# Side-chain swaps in a minibinder for bacterial tRNA-specific adenosine deaminase

The target is a bacterial tRNA-specific adenosine deaminase.

Target sequence: MNENEIRELDKYFMKAAIEEASDSYRTGEVPVGAVIVKNNKIISASSNSVEKDLSSVMHAEIKAIMSAQKILNSWRLSGCTLYVTLEPCLMCCGAIILSRMDKVIYAADDPKTGAVNSLYNTLSDKRLNHNPEIISGILKEESSALLKKFFQAKRNKENRN

Starting binder sequence: NEERERLLRLREAMEEARHRAIREAYQANGGDEDDNEADPRFYEFVRTATKRNRAFSDFIREKLAELD

Modelled complex:
Amino acid sequence: MNENEIRELDKYFMKAAIEEASDSYRTGEVPVGAVIVKNNKIISASSNSVEKDLSSVMHAEIKAIMSAQKILNSWRLSGCTLYVTLEPCLMCCGAIILSRMDKVIYAADDPKTGAVNSLYNTLSDKRLNHNPEIISGILKEESSALLKKFFQAKRNKENRN
Amino acid sequence: NEERERLLRLREAMEEARHRAIREAYQANGGDEDDNEADPRFYEFVRTATKRNRAFSDFIREKLAELD
């Protein structure tokens, strides 16, 4: 595959992650979606469920990783790429490293909690025994617009009360 | 507590069934064979199974809340 074909595939897979984020938006969750891809097949698709599950760790990435491990019957996600609509936080970066994820692609930056390039460079620390390939910004504007819409709506509700 | 544990076990069983179904479909569709194209039909299968289990989990969550 040439670079243009790889880029179009990355956009296709990120669009699927944004579809997952859009689904969770309607249920009042921060709209973050994630898909895990192996051999150009999406094997897991998840979205944020912190509020619904009353669990601070139920991020889209964690759910997607756990499901992919069960589906592949392996704790190692070698050959897998994670597509996530928002820069992973510190917790999710740890899970990405421990799962041996080959590649991480994220859409929007998270200046408040992002641990890939915003607050830290967690995935790139060469003292660790695993570093995934990192790509940022795929469909960044589309992901950012959904997040902005969510937080605007939440701010408006809080101001009325 | 017996009903709560039963509901949680049922949710787990449905999730395990989903994972098994996707694993089997992945293996039946070539699994680890090289492919240079996306597979929208496989994604539709995964997305449909995920949405069904999400709806079931929502139902279980409602039943658990009624036990309080």

Every structure and change in binding described here is a computational prediction, not a measurement.

## The helices and their connecting loop

Mutant 1 makes the swaps p.Arg23Pro and p.Val46Leu in the starting binder, which is the template (the best design so far). Predicted affinity is much lower. Binder Arg23 normally hydrogen-bonds to the backbone of target Lys70 and rests against target Ile71, while binder Val46 only grazes the target. The mutant cannot be placed reliably. Proline may disrupt the first helix, though its effect is not isolated.

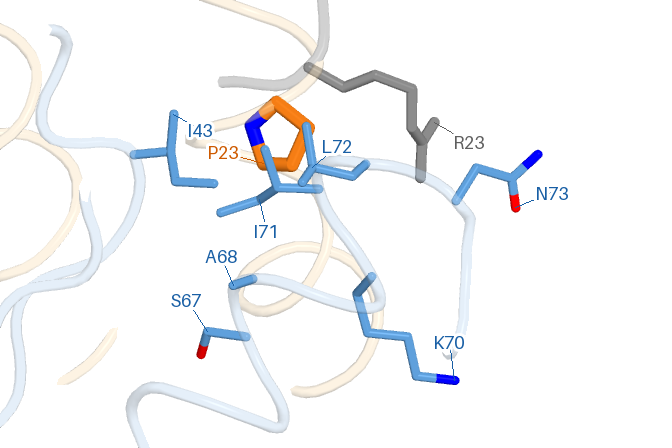
The p.Arg23Pro swap overlaid on the template's pose near target Lys70 and Ile71, with the old side chain gray, the new one orange and target residues blue. Only one of the repeated predictions is pictured each time, with dashes for its possible hydrogen bonds; the text goes by what most predictions agree on, which may be fewer bonds.

Mutant 2, with p.Asn29Arg and p.Phe42His, has a negative predicted effect. Binder Arg29 makes closer contact with target Lys41. Binder His42 hydrogen-bonds to the backbone of target Ile42 but gives up phenylalanine's packing against target Ile42 and Ile43, and binder Asp39 loses its backbone bond to target Asn40. The new polar contacts, including some elsewhere, may not repay the lost hydrophobic cover.

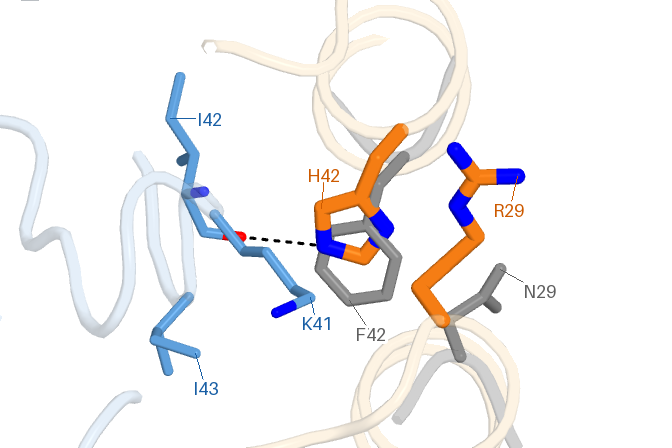
The p.Phe42His and p.Asn29Arg swaps beside target Lys41, Ile42 and Ile43.

Mutant 3 combines p.Asn29Gln, p.Asp35Asn, p.Asn36Met and p.Arg54Tyr, and is expected to hurt greatly. In the template, binder Asn29, Asp35 and Asn36 lie by target Lys41, Asn40 and Met1, respectively, and binder Arg54 forms salt bridges with target Glu20 and Asp23. Losing that positive charge is a plausible cause, but the mutant has no dependable bound structure to check.

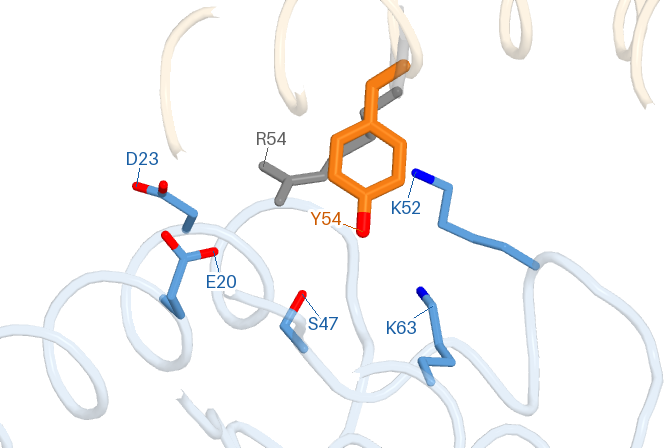
The p.Arg54Tyr swap overlaid on the template's pose near target Glu20 and Asp23.

Mutant 4 carries p.Ile22Phe, p.Asp35Thr and p.Tyr43Arg. Its predicted affinity is far lower, and its placement is uncertain. The template's Ile22 sits against target Ile71, and its Tyr43 covers target Ala16 and Ile42 while hydrogen-bonding to target Glu19. Crowding from phenylalanine, a poor fit for arginine or a loop altered by threonine could each contribute.

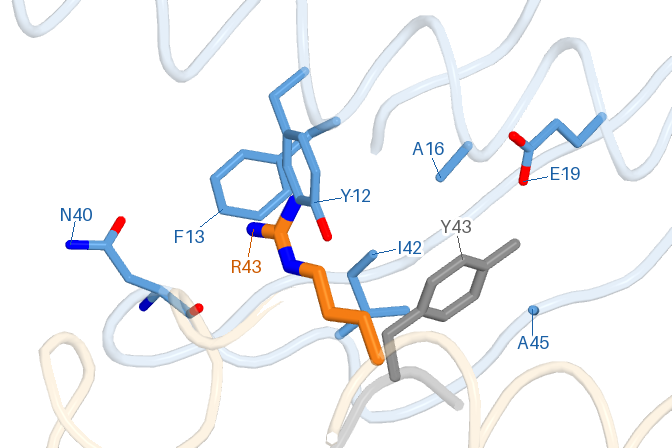
The p.Tyr43Arg swap superimposed on the template's pose near target Tyr12, Ala16, Glu19 and Ile42.

For mutant 5, with p.Arg23Gln, p.Asn36Glu, p.Asp39Ala and p.Lys51Arg, the predicted effect is strongly negative. No trustworthy binding arrangement emerges. Glutamine may be too short to replace binder Arg23 at the backbone of target Lys70. The loop swaps could also disturb the backbone pairing of binder Asp39 with target Asn40, whereas binder Lys51 has little contact to lose.

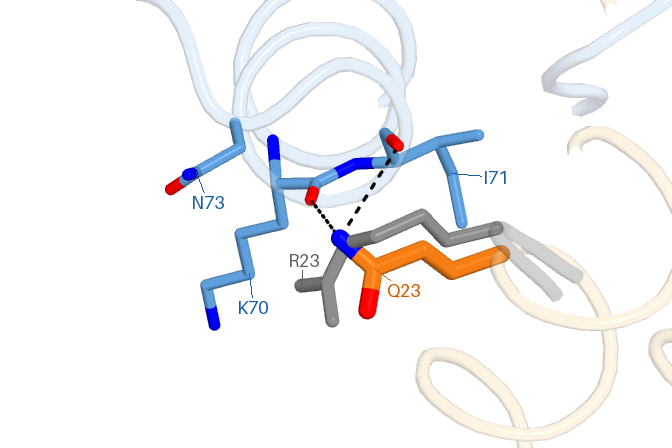
The p.Arg23Gln swap beside target Lys70, Ile71 and Asn73.

## Around target Tyr12 and the Lys38 to Ile43 hairpin

Mutant 6 introduces p.Arg18Tyr, p.Asn36Glu and p.Tyr43Asp. Predicted affinity is higher, and this becomes the template. Binder Asp43 trades tyrosine's contacts with target Ala16 and Glu19 for hydrogen bonds to target Tyr12 and the backbone of target Ile42. Binder Val46 now packs against that isoleucine, and binder Arg47 pairs with target Glu19. Binder Tyr18 loses arginine's bond to target Ser67 and binder Glu36 makes only glancing contact, so the rearranged second-helix contacts seem the likeliest source of the gain, though no swap is tested alone.

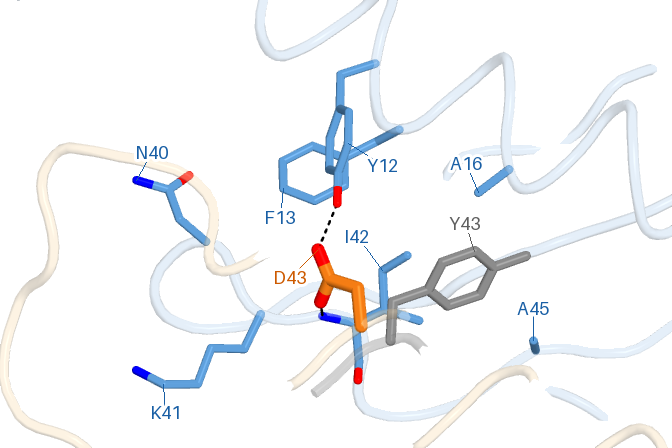
The p.Tyr43Asp swap among target Tyr12, Ala16 and Ile42.

Mutant 7 pairs p.Ala38Thr with p.Arg47Asp and is expected to hurt badly. Its position on the target is unresolved. In the template, binder Ala38 touches target Tyr12 and binder Arg47 forms a salt bridge with target Glu19. Aspartate would turn that attraction into repulsion, and polar threonine may suit the aromatic surface poorly.

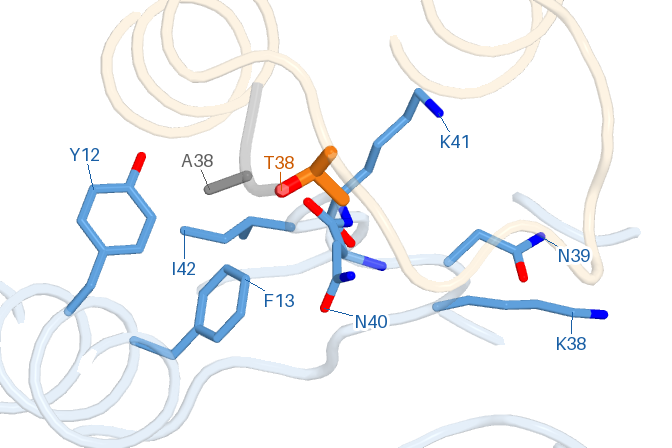
The p.Ala38Thr swap overlaid on the template's pose near target Tyr12, Phe13 and Asn40.

Mutant 8, with p.Tyr26Phe, p.Glu36Gln and p.Asp39Ser, leaves predicted affinity about the same and is not kept. Binder Phe26 loses the hydrogen bond to target Asn39, but retains target Lys41, Ile43 and Leu72 as packing partners and adds Lys38. Binder Ser39 pairs its backbone with target Asn40, while binder Asp32 loses its bonds to target Lys38 and Asn39. These gains and losses may cancel.

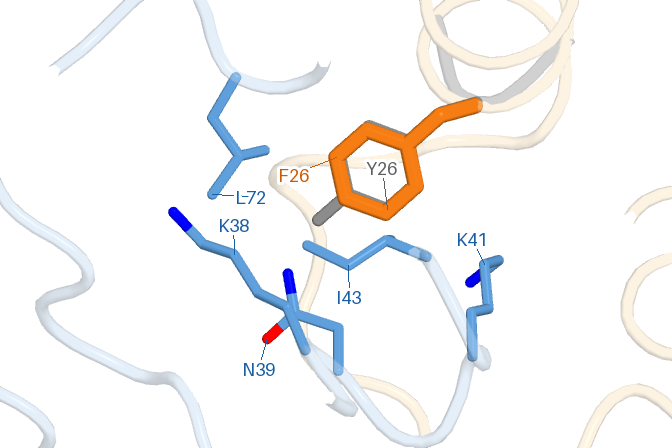
The p.Tyr26Phe swap among target Lys38, Asn39, Lys41, Ile43 and Leu72.

## The helix faces toward target Ala45 and Ser67

Mutant 9 contains p.Asp32Glu and p.Thr50Trp, and its predicted effect is negative. Binder Glu32 preserves aspartate's bonds to target Lys38 and Asn39. Binder Trp50 keeps threonine's contact with target Ala45, reaches target Ser46 and hydrogen-bonds to target Glu20. The contacts alone do not explain the decline.

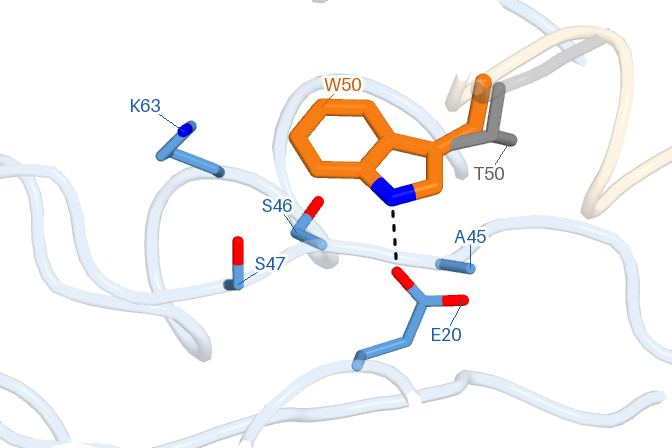
The p.Thr50Trp swap beside target Glu20, Ala45 and Ser46.

With p.His19Asn, p.Glu33Lys and p.Asp58Asn, mutant 10 has lower predicted affinity. Binder His19 hydrogen-bonds to target Ser67 and lies against target Lys70 and Ile71, whereas the smaller asparagine retains only the lysine contact. Neutralizing binder Asp58 removes its salt bridge with target Lys52. Either loss could matter, while binder position 33 stays peripheral.

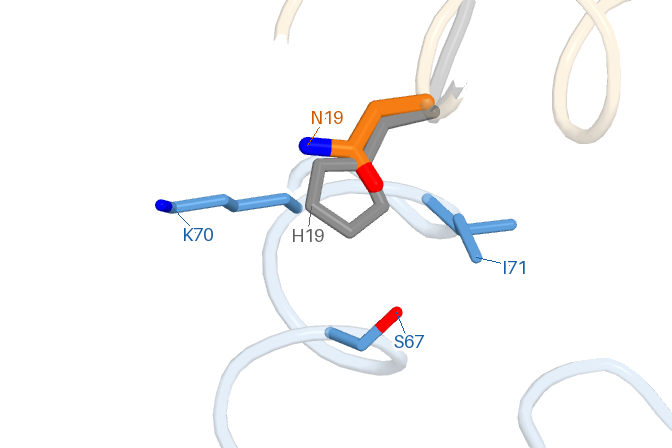
The p.His19Asn swap facing target Ser67, Lys70 and Ile71.

## The binder loop and the end of the first helix

Mutant 11 makes p.Glu33Ser and p.Asp35Asn, which together are expected to help. Both enter the template. Binder Asn35 exchanges a salt bridge with target Lys41 for a hydrogen bond to the backbone of target Asn39, keeping its own backbone bond to target Asn40. Binder Ser33, like the glutamate, only brushes the target. Reducing the charge of this very acidic loop may ease internal repulsion. Mutant 3 also contains p.Asp35Asn, so a poor combination need not condemn each of its swaps.

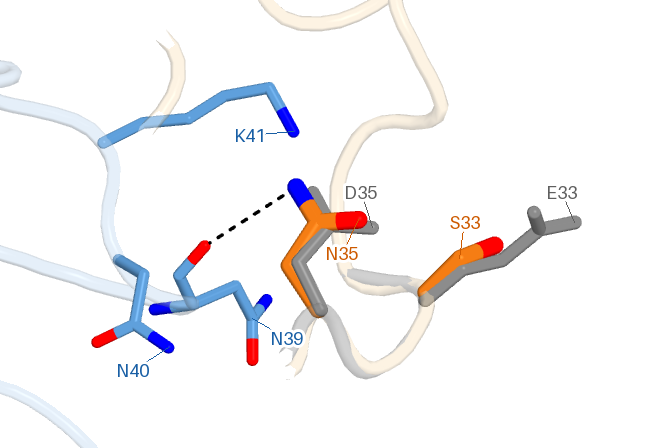
The p.Asp35Asn and p.Glu33Ser swaps beside target Asn39, Asn40 and Lys41.

Mutant 12 brings p.Arg23Ile, p.Tyr26Ile and p.Asn35Met. Predicted affinity is far lower, with no reliable model of the complex. These nonpolar side chains cannot reproduce the template's side-chain hydrogen bonds to target Lys70 and Asn39. Isoleucine probably also covers target Ile43 and Leu72 less well than the ring of binder Tyr26.

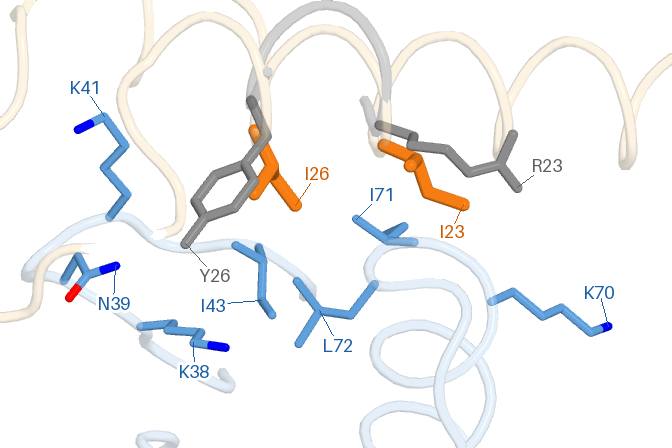
The p.Tyr26Ile and p.Arg23Ile swaps superimposed on the template's pose near target Asn39, Ile43, Lys70 and Leu72.

In mutant 13, p.Tyr26Phe and p.Arg41Glu have a roughly neutral predicted effect, so the template stands. Binder Phe26 again trades the bond to target Asn39 for packing against target Lys38, and binder position 41 has no lasting target contact in either form. Together with mutant 8, this suggests that the tyrosine hydroxyl is dispensable.

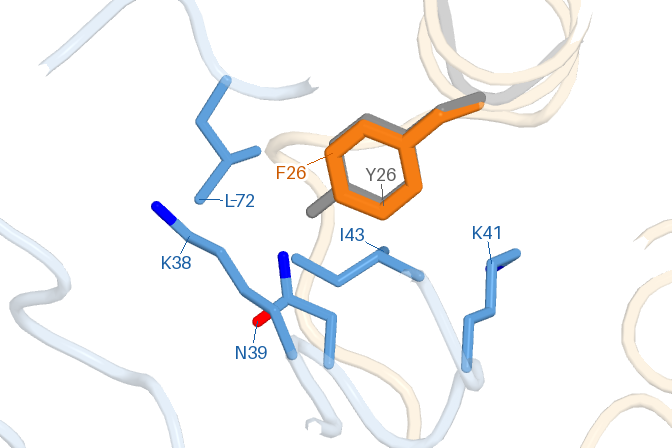
The p.Tyr26Phe swap with target Lys38, Asn39, Lys41, Ile43 and Leu72.

Mutant 14 combines p.Tyr26Trp, p.Glu36Leu, p.Ala38Leu and p.Lys51Arg. The predicted effect is positive, and all are carried into the template. Binder Trp26 lacks tyrosine's hydrogen bond but spreads across target Lys38, Asn39, Lys41, Ile43 and Leu72. Binder Leu38 reaches target Leu9, Tyr12 and Phe13, where alanine meets only the tyrosine. Binder Leu36 settles against target Asn39, and binder Arg51 stays marginal. The loop's hydrogen bonds also shift, with the backbones of binder Asn35 and Glu37 now engaging target Lys41. Broader hydrophobic burial plausibly contributes, though the credit cannot be divided.

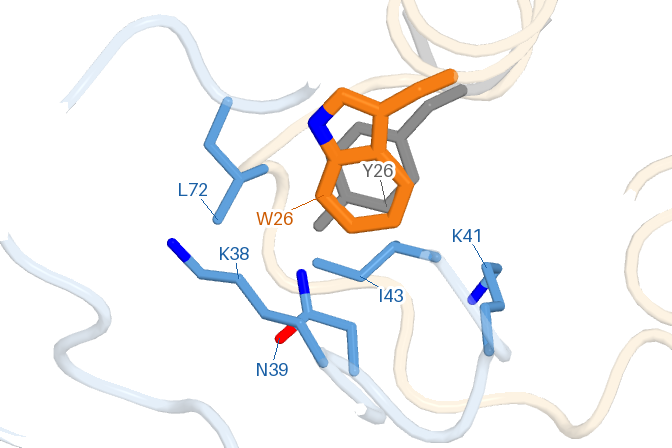
The p.Tyr26Trp swap among target Lys38, Asn39, Lys41, Ile43 and Leu72.

Mutant 15, carrying p.Trp26Tyr, p.Asn35Glu and p.Glu37Lys, is expected to hurt. Binder Tyr26 recovers its hydrogen bond to target Asn39 but covers less of the hairpin, and binder positions 35 and 37 lose their backbone bonds to target Lys41. Both the smaller ring and the looser loop may be responsible.

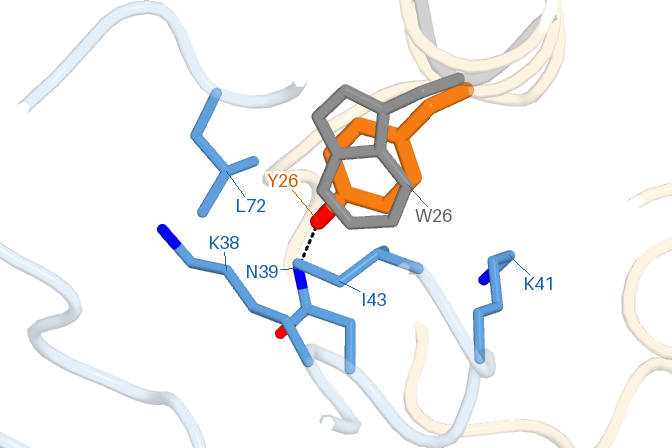
The p.Trp26Tyr swap beside target Lys38, Asn39, Lys41, Ile43 and Leu72.

## The target's Lys70 helix and acidic patch

Mutant 16 has p.Arg23Leu and p.Thr50Arg, and predicted affinity is much lower. Binder Leu23 still touches target Ile71 but cannot bond to the backbone of target Lys70. Binder Arg50 adds salt bridges with target Glu20 and Asp23, yet the loop loses backbone bonds to target Lys41. As in mutant 9, a bulky replacement for binder Thr50 adds contacts without a net benefit, perhaps because it changes how the binder sits.

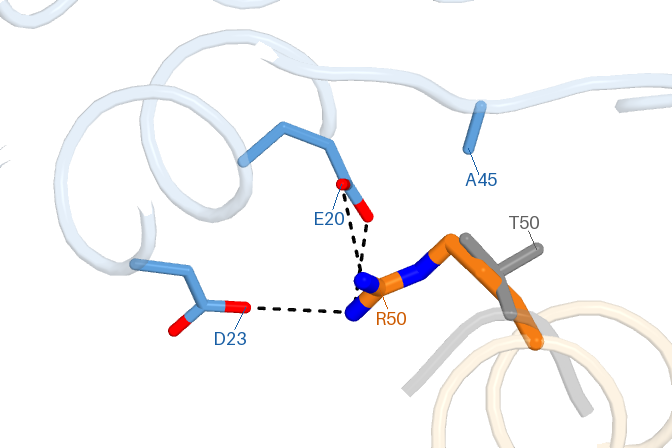
The p.Thr50Arg swap near target Glu20, Asp23 and Ala45.

For mutant 17, p.His19Asp, p.Asn29Gln and p.Leu38Gln give a strongly negative predicted effect. The bound geometry is uncertain, so only the template's contacts offer clues. Aspartate may not replace binder His19 against target Ser67 and Ile71, and binder Gln38 would bring a polar amide to target Leu9, Tyr12 and Phe13. Lengthening binder Asn29 could also disturb its fit against target Lys41.

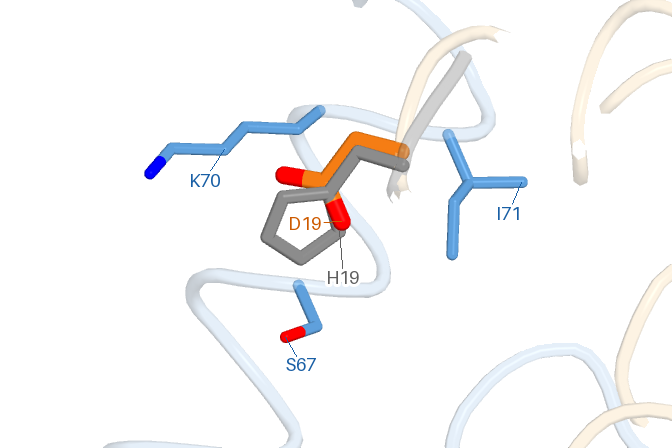
The p.His19Asp swap overlaid on the template's pose near target Ser67, Lys70 and Ile71.

Mutant 18 makes p.Asn35Phe, p.Arg51Glu, p.Arg54Gln and p.Arg61Met. Predicted affinity is lower. Binder Gln54 hydrogen-bonds to target Lys63 in place of salt bridges with target Glu20 and Asp23, and binder Met61 touches target Asp53 without pairing charges. Binder Phe35 and Glu51 make no persistent contact. Binder Arg11 and Arg47 pick up salt bridges, but these apparently fail to offset the reduced positive charge facing the acidic surface.

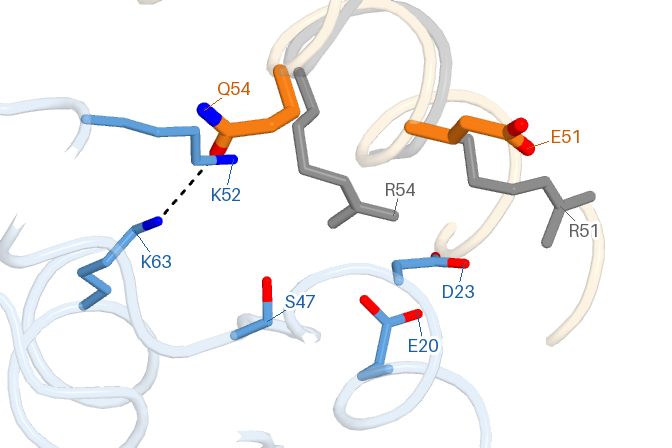
The p.Arg54Gln and p.Arg51Glu swaps near target Glu20, Asp23 and Lys63.

## The whole interface

The best design is mutant 14, with predicted affinity far higher than the start and a confidently modelled interface. Its net changes are p.Arg18Tyr, p.Tyr26Trp, p.Glu33Ser, p.Asp35Asn, p.Asn36Leu, p.Ala38Leu, p.Tyr43Asp and p.Lys51Arg.

Final binder sequence: NEERERLLRLREAMEEAYHRAIREAWQANGGDSDNLELDPRFDEFVRTATRRNRAFSDFIREKLAELD

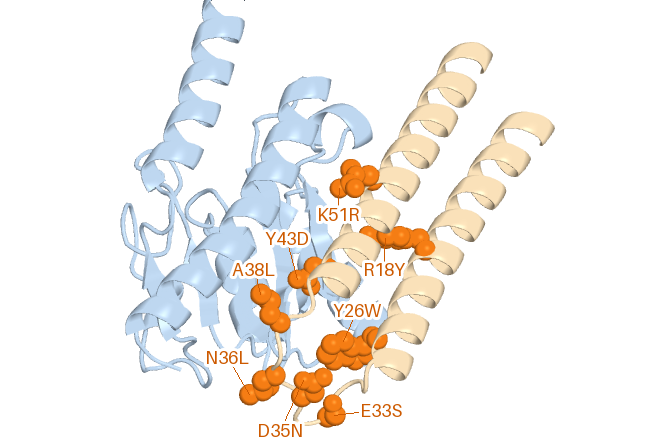
The final complex, with the target pale blue, the binder pale orange and side chains that differ from the start as orange spheres.

Every mutant changes several residues, so preferences at single positions are inferences. On the binder's first helix, the predictions favor His19, Ile22 and Arg23 against target Ser67, Lys70 and Ile71. They also favor an aromatic ring at binder position 26, with tryptophan in the best combination.

In the binder loop, they favor leucine at 38 for target Leu9, Tyr12 and Phe13, leucine at 36, and small neutral polar residues at 33 and 35, with the backbone bonded to target Asn39 through Lys41. On the second helix, they favor Phe42 by the hairpin, Asp43 toward target Tyr12 and Ile42, and compact Thr50 over target Ala45. Binder Arg47 and Arg54 complement target Glu19, Glu20 and Asp23, while binder Asp58 and Arg61 pair with target Lys52 and Asp53.

The predictions argue most consistently against replacing binder Arg23, since every mutant that does so has much lower predicted affinity. They also disfavor shrinking binder His19, placing polar residues at 38, adding bulk at 50 and removing the positive charges that face the target's acidic helix.